The target is a serine kinase, or possibly one domain of it: MDRAELRLHLERLDAAVPALRASSPDRRHFWQAFANMAAAIESKAMTSEDAQFVGRRAEEILSWHGLESTDQSI

The starting antibody Fv, numbered sequentially along its heavy (H:) and light (L:) chains, was: VH: EVQLVESGGGLVQPDGSLRLSCAVSGYSTGSWTRWNWIRQTPGKGLEWVASVVTKRLTDYNPSVKGRITISRDGSKNTFYLQMNSLRAEDTAVYYCAKQHNDDSLNWLDVWGQGTLVTVSS VL: DIQLTQSPSSLSASVGDRVTITCRASKSISSDLGNYLNWYQQKPGRAPKLLIYAASNLQSGVPSRFSGSGSGTHFTLTISSLQPEDFATYYCQQSLLYPLTFGQGTKVEIK

Backbone model:
């Protein structure tokens, strides 16, 4: 998967955050589900640089939604 | 080829402590990959113990919370299970396992060979 | 927590037999994306090995005599023609919710 395709998947993840947040029974389940989805996208990167890009963008997506991932105390 | 190798098992007295290591080769312990510890006993079978994604994102089975800490060291491509206040019921073979994700679907695609922890009575 | 119950707990079978193992979940482990049920094989003194992921997908390197099916709360693992190397314990595992949980195992023995 090239970087343009990775960006499309990350845009879908970004758009899915409100629904994922609403459907999760608690914040622990939200974090587990988000991390699994981000890891799925990251695993499709063909280069180390693209994997790092996905990793950074997943952190940014959390920040854009007002969610801190610093210590699991949300 | 991804390989996981556990170490640090052994005999320990009750209320003692032990640190298990899982060395990963052929794969980076990247920022969002989930790494798991699974333990096995004859009485309880296979039990998920803990997982780590980043140094900030850890999860624990309620049965072990407060006594067990999972962490990772990306510079050594290794993750750890620190076990404290050990009890007889913690006697098990401990496996580390890599999680593979496809969207929200996931499975444990690579396992280590296991390391035995025995808490003497 | 999602409980998984396998049946039978053990069975005796001969080489060449068709073997079916069931796994029942205490609540649905399916969604629009698929089935959150995996199967592992474990031989004595060895680590579990992934056989089938997402209920019906055969892991690379696993013989085609293994197959999986099911959805919702009911899943099956089938070995179409049992081979000597298939005598082992088989576990189902759900991956929908944490804690991840495993069935109690099904031991397949030589008759």
């Amino acid at each position: 998967m090239d970087r343009a395709e990775l960006r499309l998947h990350l845009e879908r993840l970004d758009a899915a955050v409100p629904a994922l947040r609403a459907s999760s029974p608690d914040r622990r389940h939200f974090w587990q589900a988000f991390a699994n989805m981000a890891a799925a996208i990251e695993s499709k990167a063909m280069t180390s640089e693209d994997a790092q890009f996905v990793g950074r963008r997943a952190e940014e997506i959390l920040s854009w939604h007002g969610l801190e991932s610093t210590d699991q105390s949300i | 080829e991804v390989q996981l190798v556990e170490s640090g098992g052994g005999l320990v007295q009750p209320d003692g402590s032990l640190r298990l290591s899982c060395a990963v080769s052929g794969y980076s312990t990247g920022s969002w990959t989930r790494w798991n510890w699974i333990r096995q006993t004859p009485g309880k079978g296979l039990e998920w113990v803990a997982s780590v994604v980043t140094k900030r994102l850890t999860d624990y089975n309620p049965s072990v919370k407060g006594r067990i800490t999972i962490s990772r060291d990306g510079s050594k491509n290794t993750f750890y299970l620190q076990m404290n206040s050990l009890r007889a019921e913690d006697t098990a073979v401990y496996y580390c396992a890599k999680q593979h994700n496809d969207d929200s679907l996931n499975w444990l695609d690579v396992w280590g060979q296991g390391t035995l922890v025995t808490v003497s009575s | 927590d999602i409980q998984l119950t396998q049946s039978p707990s053990s069975l005796s079978a001969s080489v060449g037999d068709r073997v079916t193992i069931t796994c029942r979940a205490s609540k649905s482990i399916s969604s629009d994306l698929g089935n959150y049920l995996n199967w592992y094989q474990q031989k004595p003194g060895r680590a579990p090995k992934l056989l089938i992921y997402a209920a019906s997908n055969l892991q690379s390197g696993v013989p085609s005599r293994f197959s999986g099916s099911g959805s919702g709360t009911h899943f099956t693992l089938t070995i179409s023609s049992l081979q000597p190397e298939d005598f082992a314990t088989y576990y189902c595992q759900q991956s929908l919710l944490y804690p991840l949980t495993f069935g109690q195992g099904t031991k397949v023995e030589i008759k």

All structures and binding outcomes here were predicted by computer, and none was measured.

## Variant 1: H:T33→Y and H:D103→I

We began with two edits together. H:T33, in CDR-H1, grazed the target's A39 and E42, while H:D103, in CDR-H3, lay lightly against N36, M37 and A40.

The pair was disfavored by the calculation and dropped. The variant could not be placed on the target with confidence, so there were no new contacts to read. Added bulk or the lost charge may have mattered, but neither edit can be singled out.

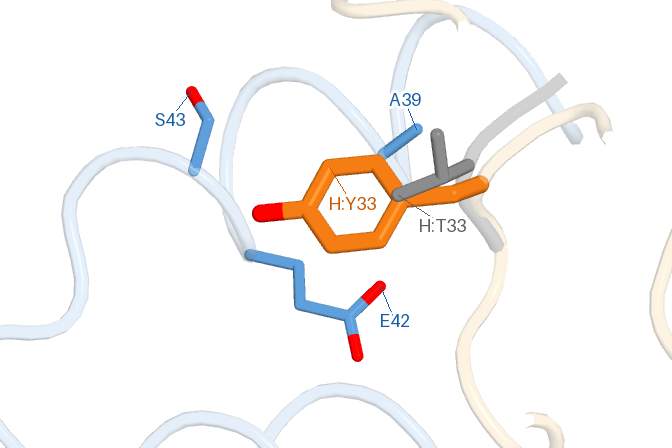
H:T33→Y near target A39, E42 and S43, with the old side chain gray, the new one orange and target residues blue. These views use one predicted model apiece and draw its polar contacts as dashes; the text goes by what most predictions agree on, which may be fewer bonds.

## Variant 2: H:K55→G

In CDR-H2, H:K55 had no consistent contact with the target. This edit removed its side chain.

Predicted affinity increased, and the variant became the parent sequence. The backbones of H:G55 and H:R56 both formed hydrogen bonds to target D71, and H:L57 settled against Q32, although H:R56 left T70. Glycine allows backbone angles that other residues resist, which may have helped the loop fit.

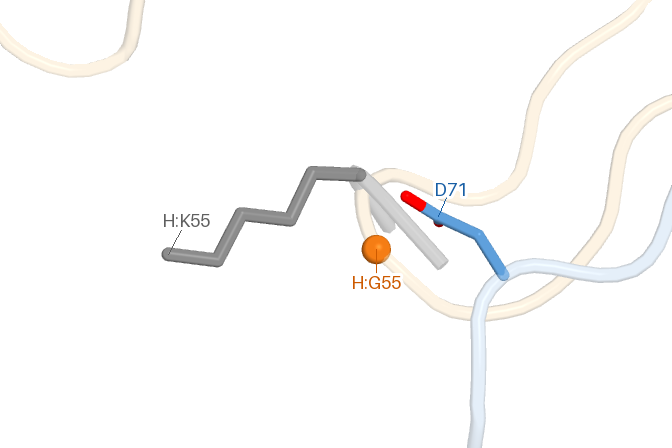
H:K55→G beside target D71.

## Variant 3: L:L97→I

Over in CDR-L3, L:L97 just brushed target H29. Isoleucine offered the same size, branched closer to the backbone.

The swap was predicted to be neutral and was not kept. Isoleucine made no lasting contact, and the H:R56 backbone bond to D71 disappeared. Apparently the touch on H29 had contributed little.

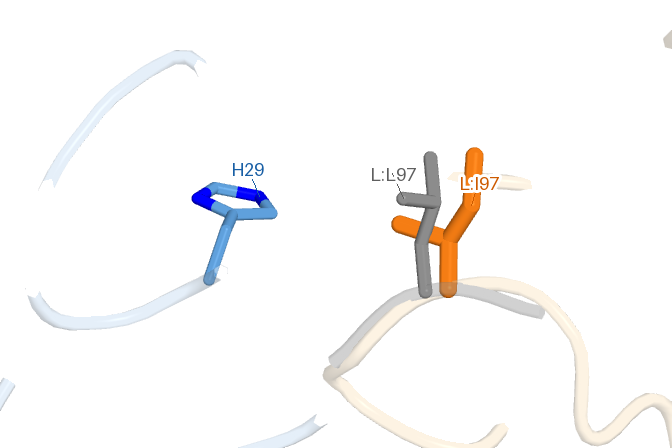
L:L97→I next to target H29.

## Variant 4: H:R34→E and H:L57→I

Here a charge reversal came with a change of shape. H:R34, in CDR-H1, skimmed target Q32, A35 and N36, and H:L57, in CDR-H2, rested on W31 and Q32.

The modelled interaction was about as strong as before, so the parent sequence stayed. Isoleucine kept both of leucine's partners, while glutamate only grazed Q32. A hydrogen bond to N36 passed from H:Q99 to H:N101, and the contacts of H:R56 with D71 and H:D59 with Q32 were lost. The arginine's charge seemed dispensable, at least in this pairing.

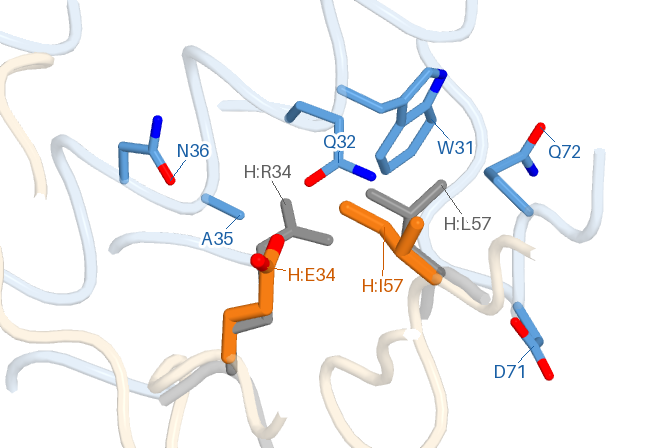
H:R34→E and H:L57→I with target W31, Q32, A35, N36, D71 and Q72.

## Variant 5: L:P99→Q

L:P99, in CDR-L3, had no regular partner on the target. Glutamine lifted the constraint of its ring.

Predicted affinity held level, and the edit was set aside. Glutamine did not engage the target either. Elsewhere, H:T58 hydrogen-bonded to Q72 and L:Y98 met R28, while H:R56 lost D71 and H:D59 came off Q32. These shifts may have cancelled out.

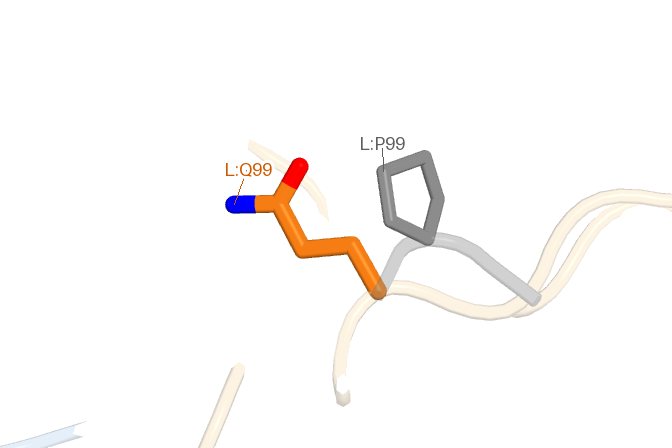
L:P99→Q, with no target residue close enough to draw.

## Variant 6: H:R56→N and H:Y60→L

Now back to CDR-H2. H:R56 formed a salt bridge with target E59 and hydrogen-bonded through its backbone to D71 and Q72. H:Y60 only skimmed S73.

The result was a predicted loss, and both edits were discarded. Asparagine retained just a faint touch on Q72, and H:L57 left Q32. Leucine did lie against S73, and H:S31 gained hydrogen bonds to E42. Losing the arginine's network could have contributed, but so could replacing the tyrosine.

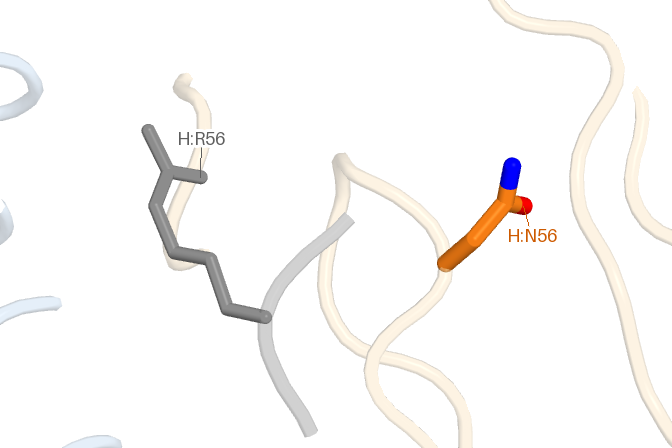
H:R56→N, with the old binder laid onto the new pose and no target residue close enough to draw.

## Variant 7: H:L57→F and L:Y98→K

These two positions shared a partner. H:L57 lay against target W31 and Q32, and L:Y98, in CDR-L3, also leaned on Q32.

The calculation strongly disfavored the combination, and we kept the parent sequence. No reliable binding arrangement emerged. Phenylalanine may have crowded W31, or lysine may have been unwelcome near the positive R28, but the pair cannot tell us which.

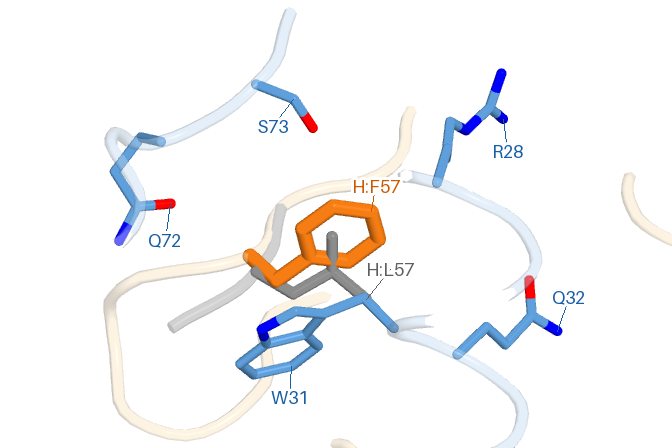
H:L57→F among target R28, W31, Q32, Q72 and S73.

## Variant 8: H:R56→K

This edit kept the positive charge of H:R56, the residue that paired with target E59 and made backbone bonds to D71 and Q72.

The modelled interaction got stronger, and lysine entered the parent sequence. It preserved the salt bridge and nestled against E59, while giving up both backbone bonds. H:S31 also gained a hydrogen bond to E42. The slimmer side chain may have suited this version of the loop, though the contacts do not settle why.

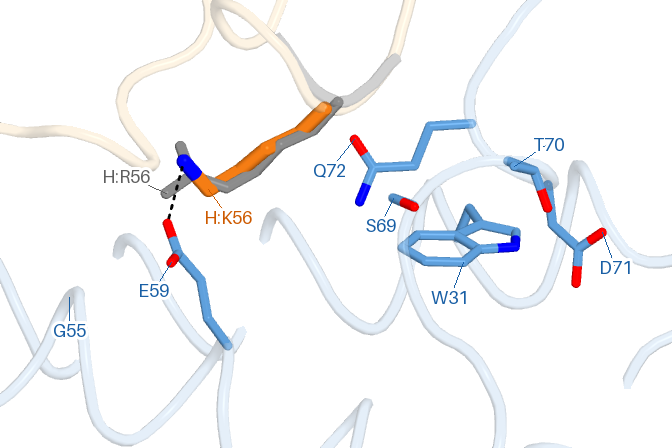
H:R56→K with target W31, G55, E59 and S69 through Q72.

## Variant 9: L:L96→G

L:L96, in CDR-L3, made no sustained contact with the target. Glycine stripped away its side chain.

The calculation showed no preference, and the edit was not adopted. Glycine stayed clear of the target too, although neighboring L:L97 now rested on H29. The leucine side chain seemed to add little.

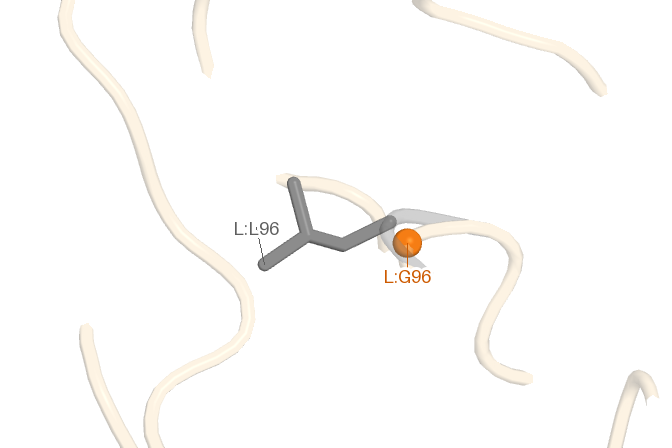
L:L96→G, with no target residue within drawing range.

## Variant 10: H:V53→D

H:V53, in CDR-H2, lightly touched target A35. Aspartate put a negative charge in its place.

Predicted affinity decreased sharply, and valine stayed. Aspartate still only grazed A35, but H:R34 lost its hydrogen bonds to N36 and the Q32 backbone, while H:N101 gained one to N36. A charge facing alanine's methyl group probably shed water without finding a target partner. Even a light contact can be sensitive to chemistry.

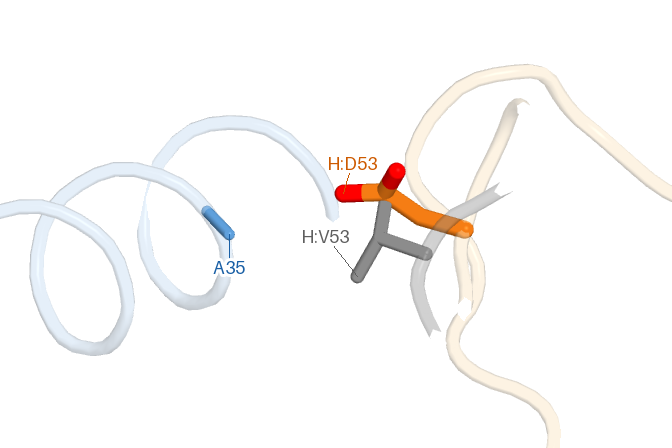
H:V53→D facing target A35.

## Variant 11: H:N101→S

In CDR-H3, H:N101 lay across target N36, A39 and A40. Serine was a smaller polar replacement.

It was predicted to be neutral and was not retained. Serine held on to N36 and A40 without reaching A39, which suggested that the A39 contact was expendable.

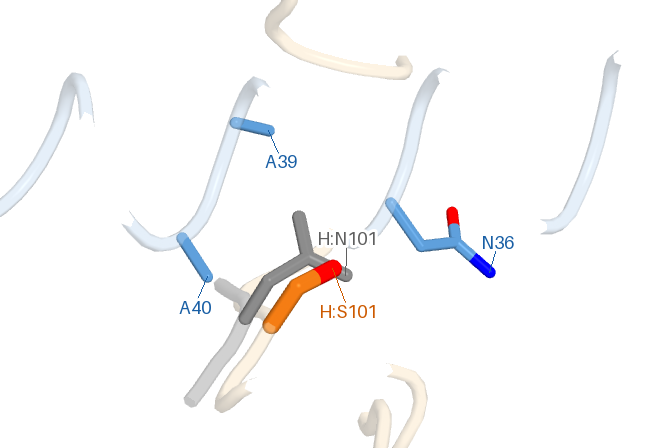
H:N101→S against target N36, A39 and A40.

## Variant 12: L:L96→G and L:P99→Q

Two CDR-L3 edits we have already met now came together. Neither L:L96 nor L:P99 had a steady hold on the target.

The combination was predicted to be beneficial, and both edits joined the parent sequence. The new residues still made no stable contact, but L:L97, between them, now lay against Q32 and A33. This came despite H:S31 losing its hydrogen bond to E42 and H:R34 losing its bonds to Q32 and N36.

Adding glycine and removing proline may have freed the loop to reposition L:L97. Each edit alone had been neutral, though L:P99→Q was tested on an earlier parent sequence.

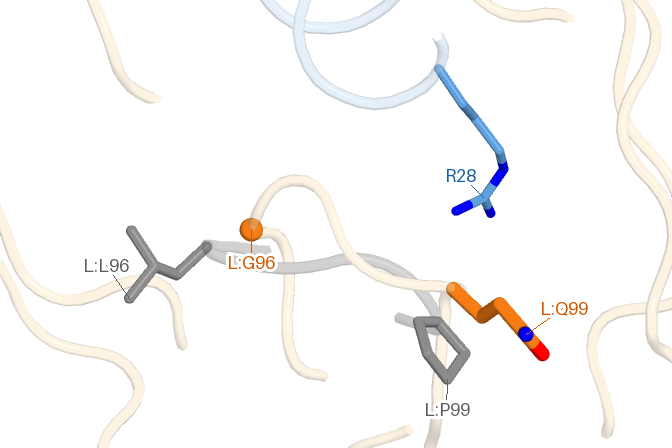
L:L96→G and L:P99→Q with target R28.

## Variant 13: H:N101→H

H:N101 still covered target N36, A39 and A40. This time the replacement was a larger residue, histidine.

The modelled interaction got weaker, so asparagine remained. Histidine kept all three contacts and added a backbone hydrogen bond to S43, and L:Y98 gained Q32. However, H:Q99 lost its hydrogen bond to N36. Since serine had been tolerated, the ring's bulk may have disturbed the loop.

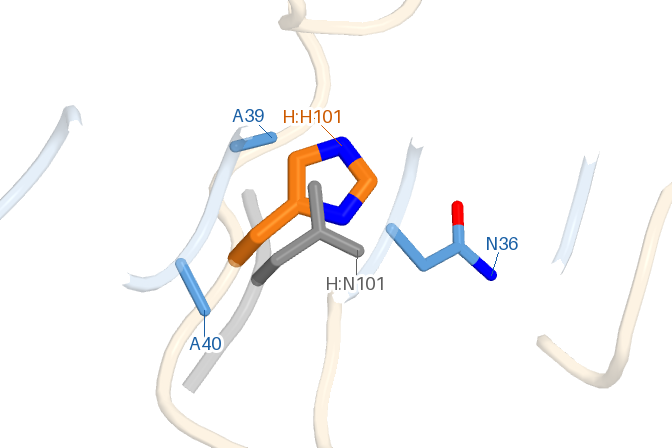
H:N101→H over target N36, A39 and A40.

## Variant 14: H:K56→R and H:T58→R

Two arginines went into CDR-H2. In the current parent sequence, H:K56 only brushed target E59, S69, T70 and Q72, and H:T58 had no consistent partner.

There was no clear predicted gain or loss, and neither edit was kept. H:R56 lay against E59 in a salt bridge, H:R58 found no partner, and the H:N101 backbone bonded to S43. The added contacts did not explain the flat result.

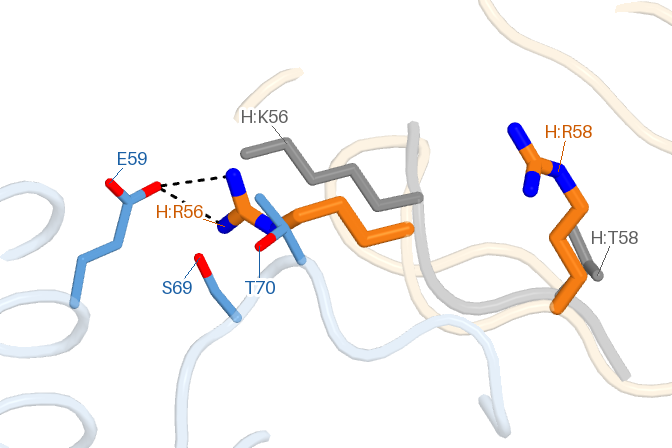
H:K56→R and H:T58→R near target E59, S69 and T70.

## Variant 15: H:K56→R

Here the return to arginine came alone, replacing the lysine that skimmed target E59, S69, T70 and Q72.

Predicted affinity was essentially unchanged, and lysine stayed. The salt bridge to E59 formed again, perhaps too exposed to water to add much. Lysine's earlier advantage apparently depended on the surrounding sequence.

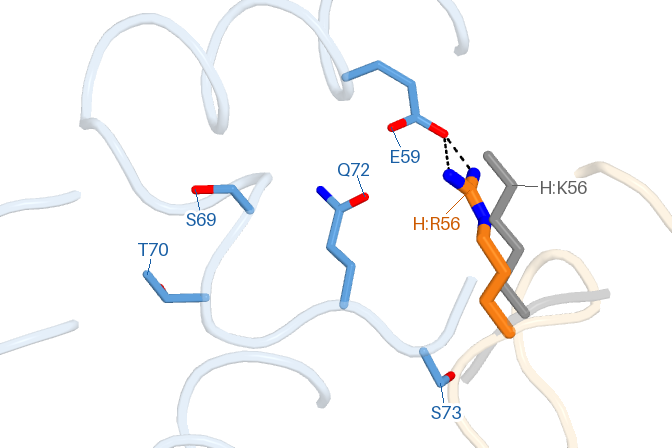
H:K56→R with target E59, S69, T70, Q72 and S73.

## Variant 16: H:K56→L

Leucine removed the charge from H:K56, with its light contacts on target E59, S69, T70 and Q72.

The calculation was indifferent, leaving the parent sequence in place. Leucine merely grazed S73. With lysine, arginine and leucine all comparable, this position did not appear to need a positive charge.

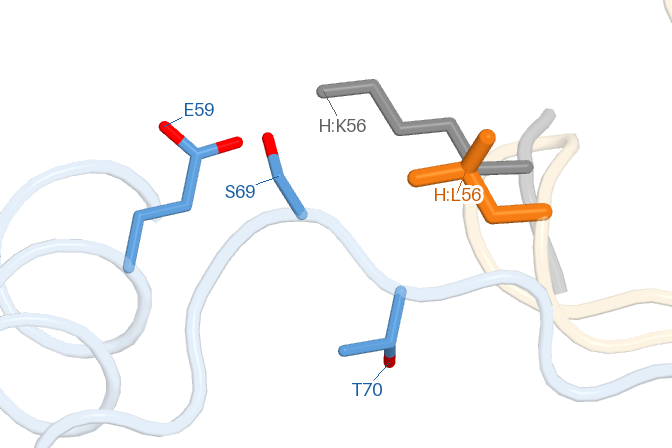
H:K56→L near target E59, S69 and T70.

## Variant 17: H:D59→Y

H:D59, in CDR-H2, formed a salt bridge with target R28. Tyrosine exchanged its charge for an aromatic ring.

The edit was predicted to be neutral and was not carried forward. Tyrosine lay against R28 and hydrogen-bonded to the Q32 backbone. H:R34 and L:Y98 also engaged Q32, but L:L97 left Q32 and A33, and H:K65 came near the like-charged R28. The gains and losses plausibly balanced.

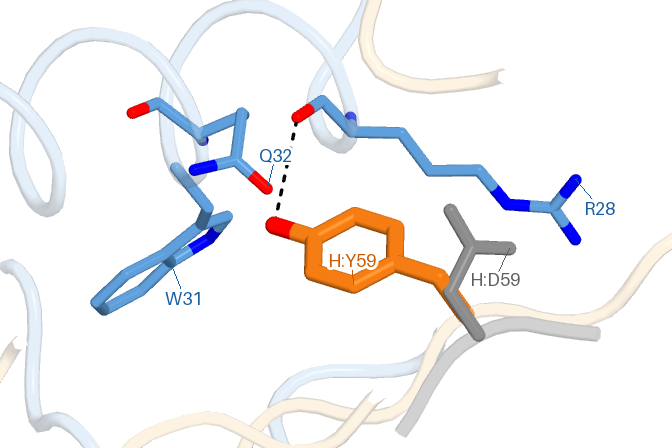
H:D59→Y with target R28, W31 and Q32.

## Variant 18: H:W32→G

H:W32, in CDR-H1, sat among target W31, F34, A35, A38, A39, E42, A58, E59 and L62. It also hydrogen-bonded through its backbone to E42 and made another bond to the backbone of G55. Glycine removed the whole side chain.

The predicted loss was large, and tryptophan stayed. The variant yielded no trustworthy placement on the target. Most likely, emptying this largely nonpolar pocket removed the main anchor.

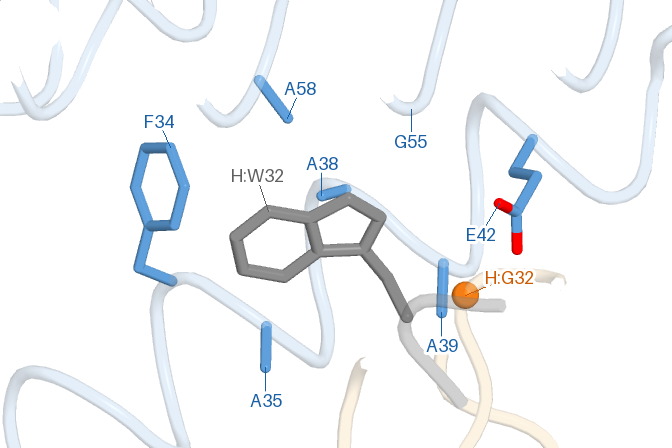
H:W32→G laid onto the earlier design's pose, with target F34, A35, A38, A39, E42, G55 and A58.

## The resulting design

The best design was variant 12, carrying H:K55→G, H:R56→K, L:L96→G and L:P99→Q. The calculation strongly favored it over the start, and its interface was modelled with confidence.

Its sequence was: VH: EVQLVESGGGLVQPDGSLRLSCAVSGYSTGSWTRWNWIRQTPGKGLEWVASVVTGKLTDYNPSVKGRITISRDGSKNTFYLQMNSLRAEDTAVYYCAKQHNDDSLNWLDVWGQGTLVTVSS VL: DIQLTQSPSSLSASVGDRVTITCRASKSISSDLGNYLNWYQQKPGRAPKLLIYAASNLQSGVPSRFSGSGSGTHFTLTISSLQPEDFATYYCQQSGLYQLTFGQGTKVEIK

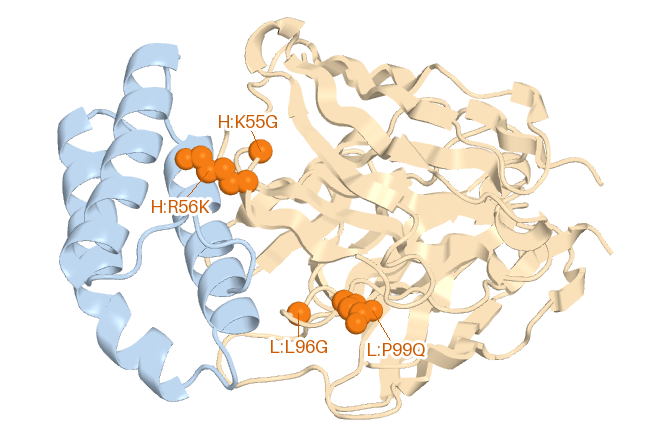
The whole final complex, with the target pale blue, the binder pale orange and side chains that differ from the start as orange spheres.

So what does this target want? Above all, the predictions favored a large aromatic anchor, the tryptophan H:W32, in the pocket between the target helices bearing F34 and L62. Beside it, they favored modest nonpolar side chains at H:V53 and H:L57, against target W31. Along N36, A39 and A40, they preferred a small polar residue at H:N101, with H:Q99 hydrogen-bonding to N36.

The final model also placed L:L97, L:Y98 and H:R34 on the patch formed by H29, Q32 and A33, and paired H:D59 with R28 and H:D102 with K44. Charge was negotiable at H:56 and H:59, while H:D102 went untested. The predicted gains came largely from edits that could loosen loops: glycine at H:55, and glycine at L:96 together with glutamine at L:99.

The predictions argued against stripping the tryptophan anchor, putting a negative charge at H:53 or placing histidine's bulk at H:101. They also disfavored H:T33→Y with H:D103→I, H:R56→N with H:Y60→L, and especially H:L57→F with L:Y98→K, although those cautions apply only to the pairs.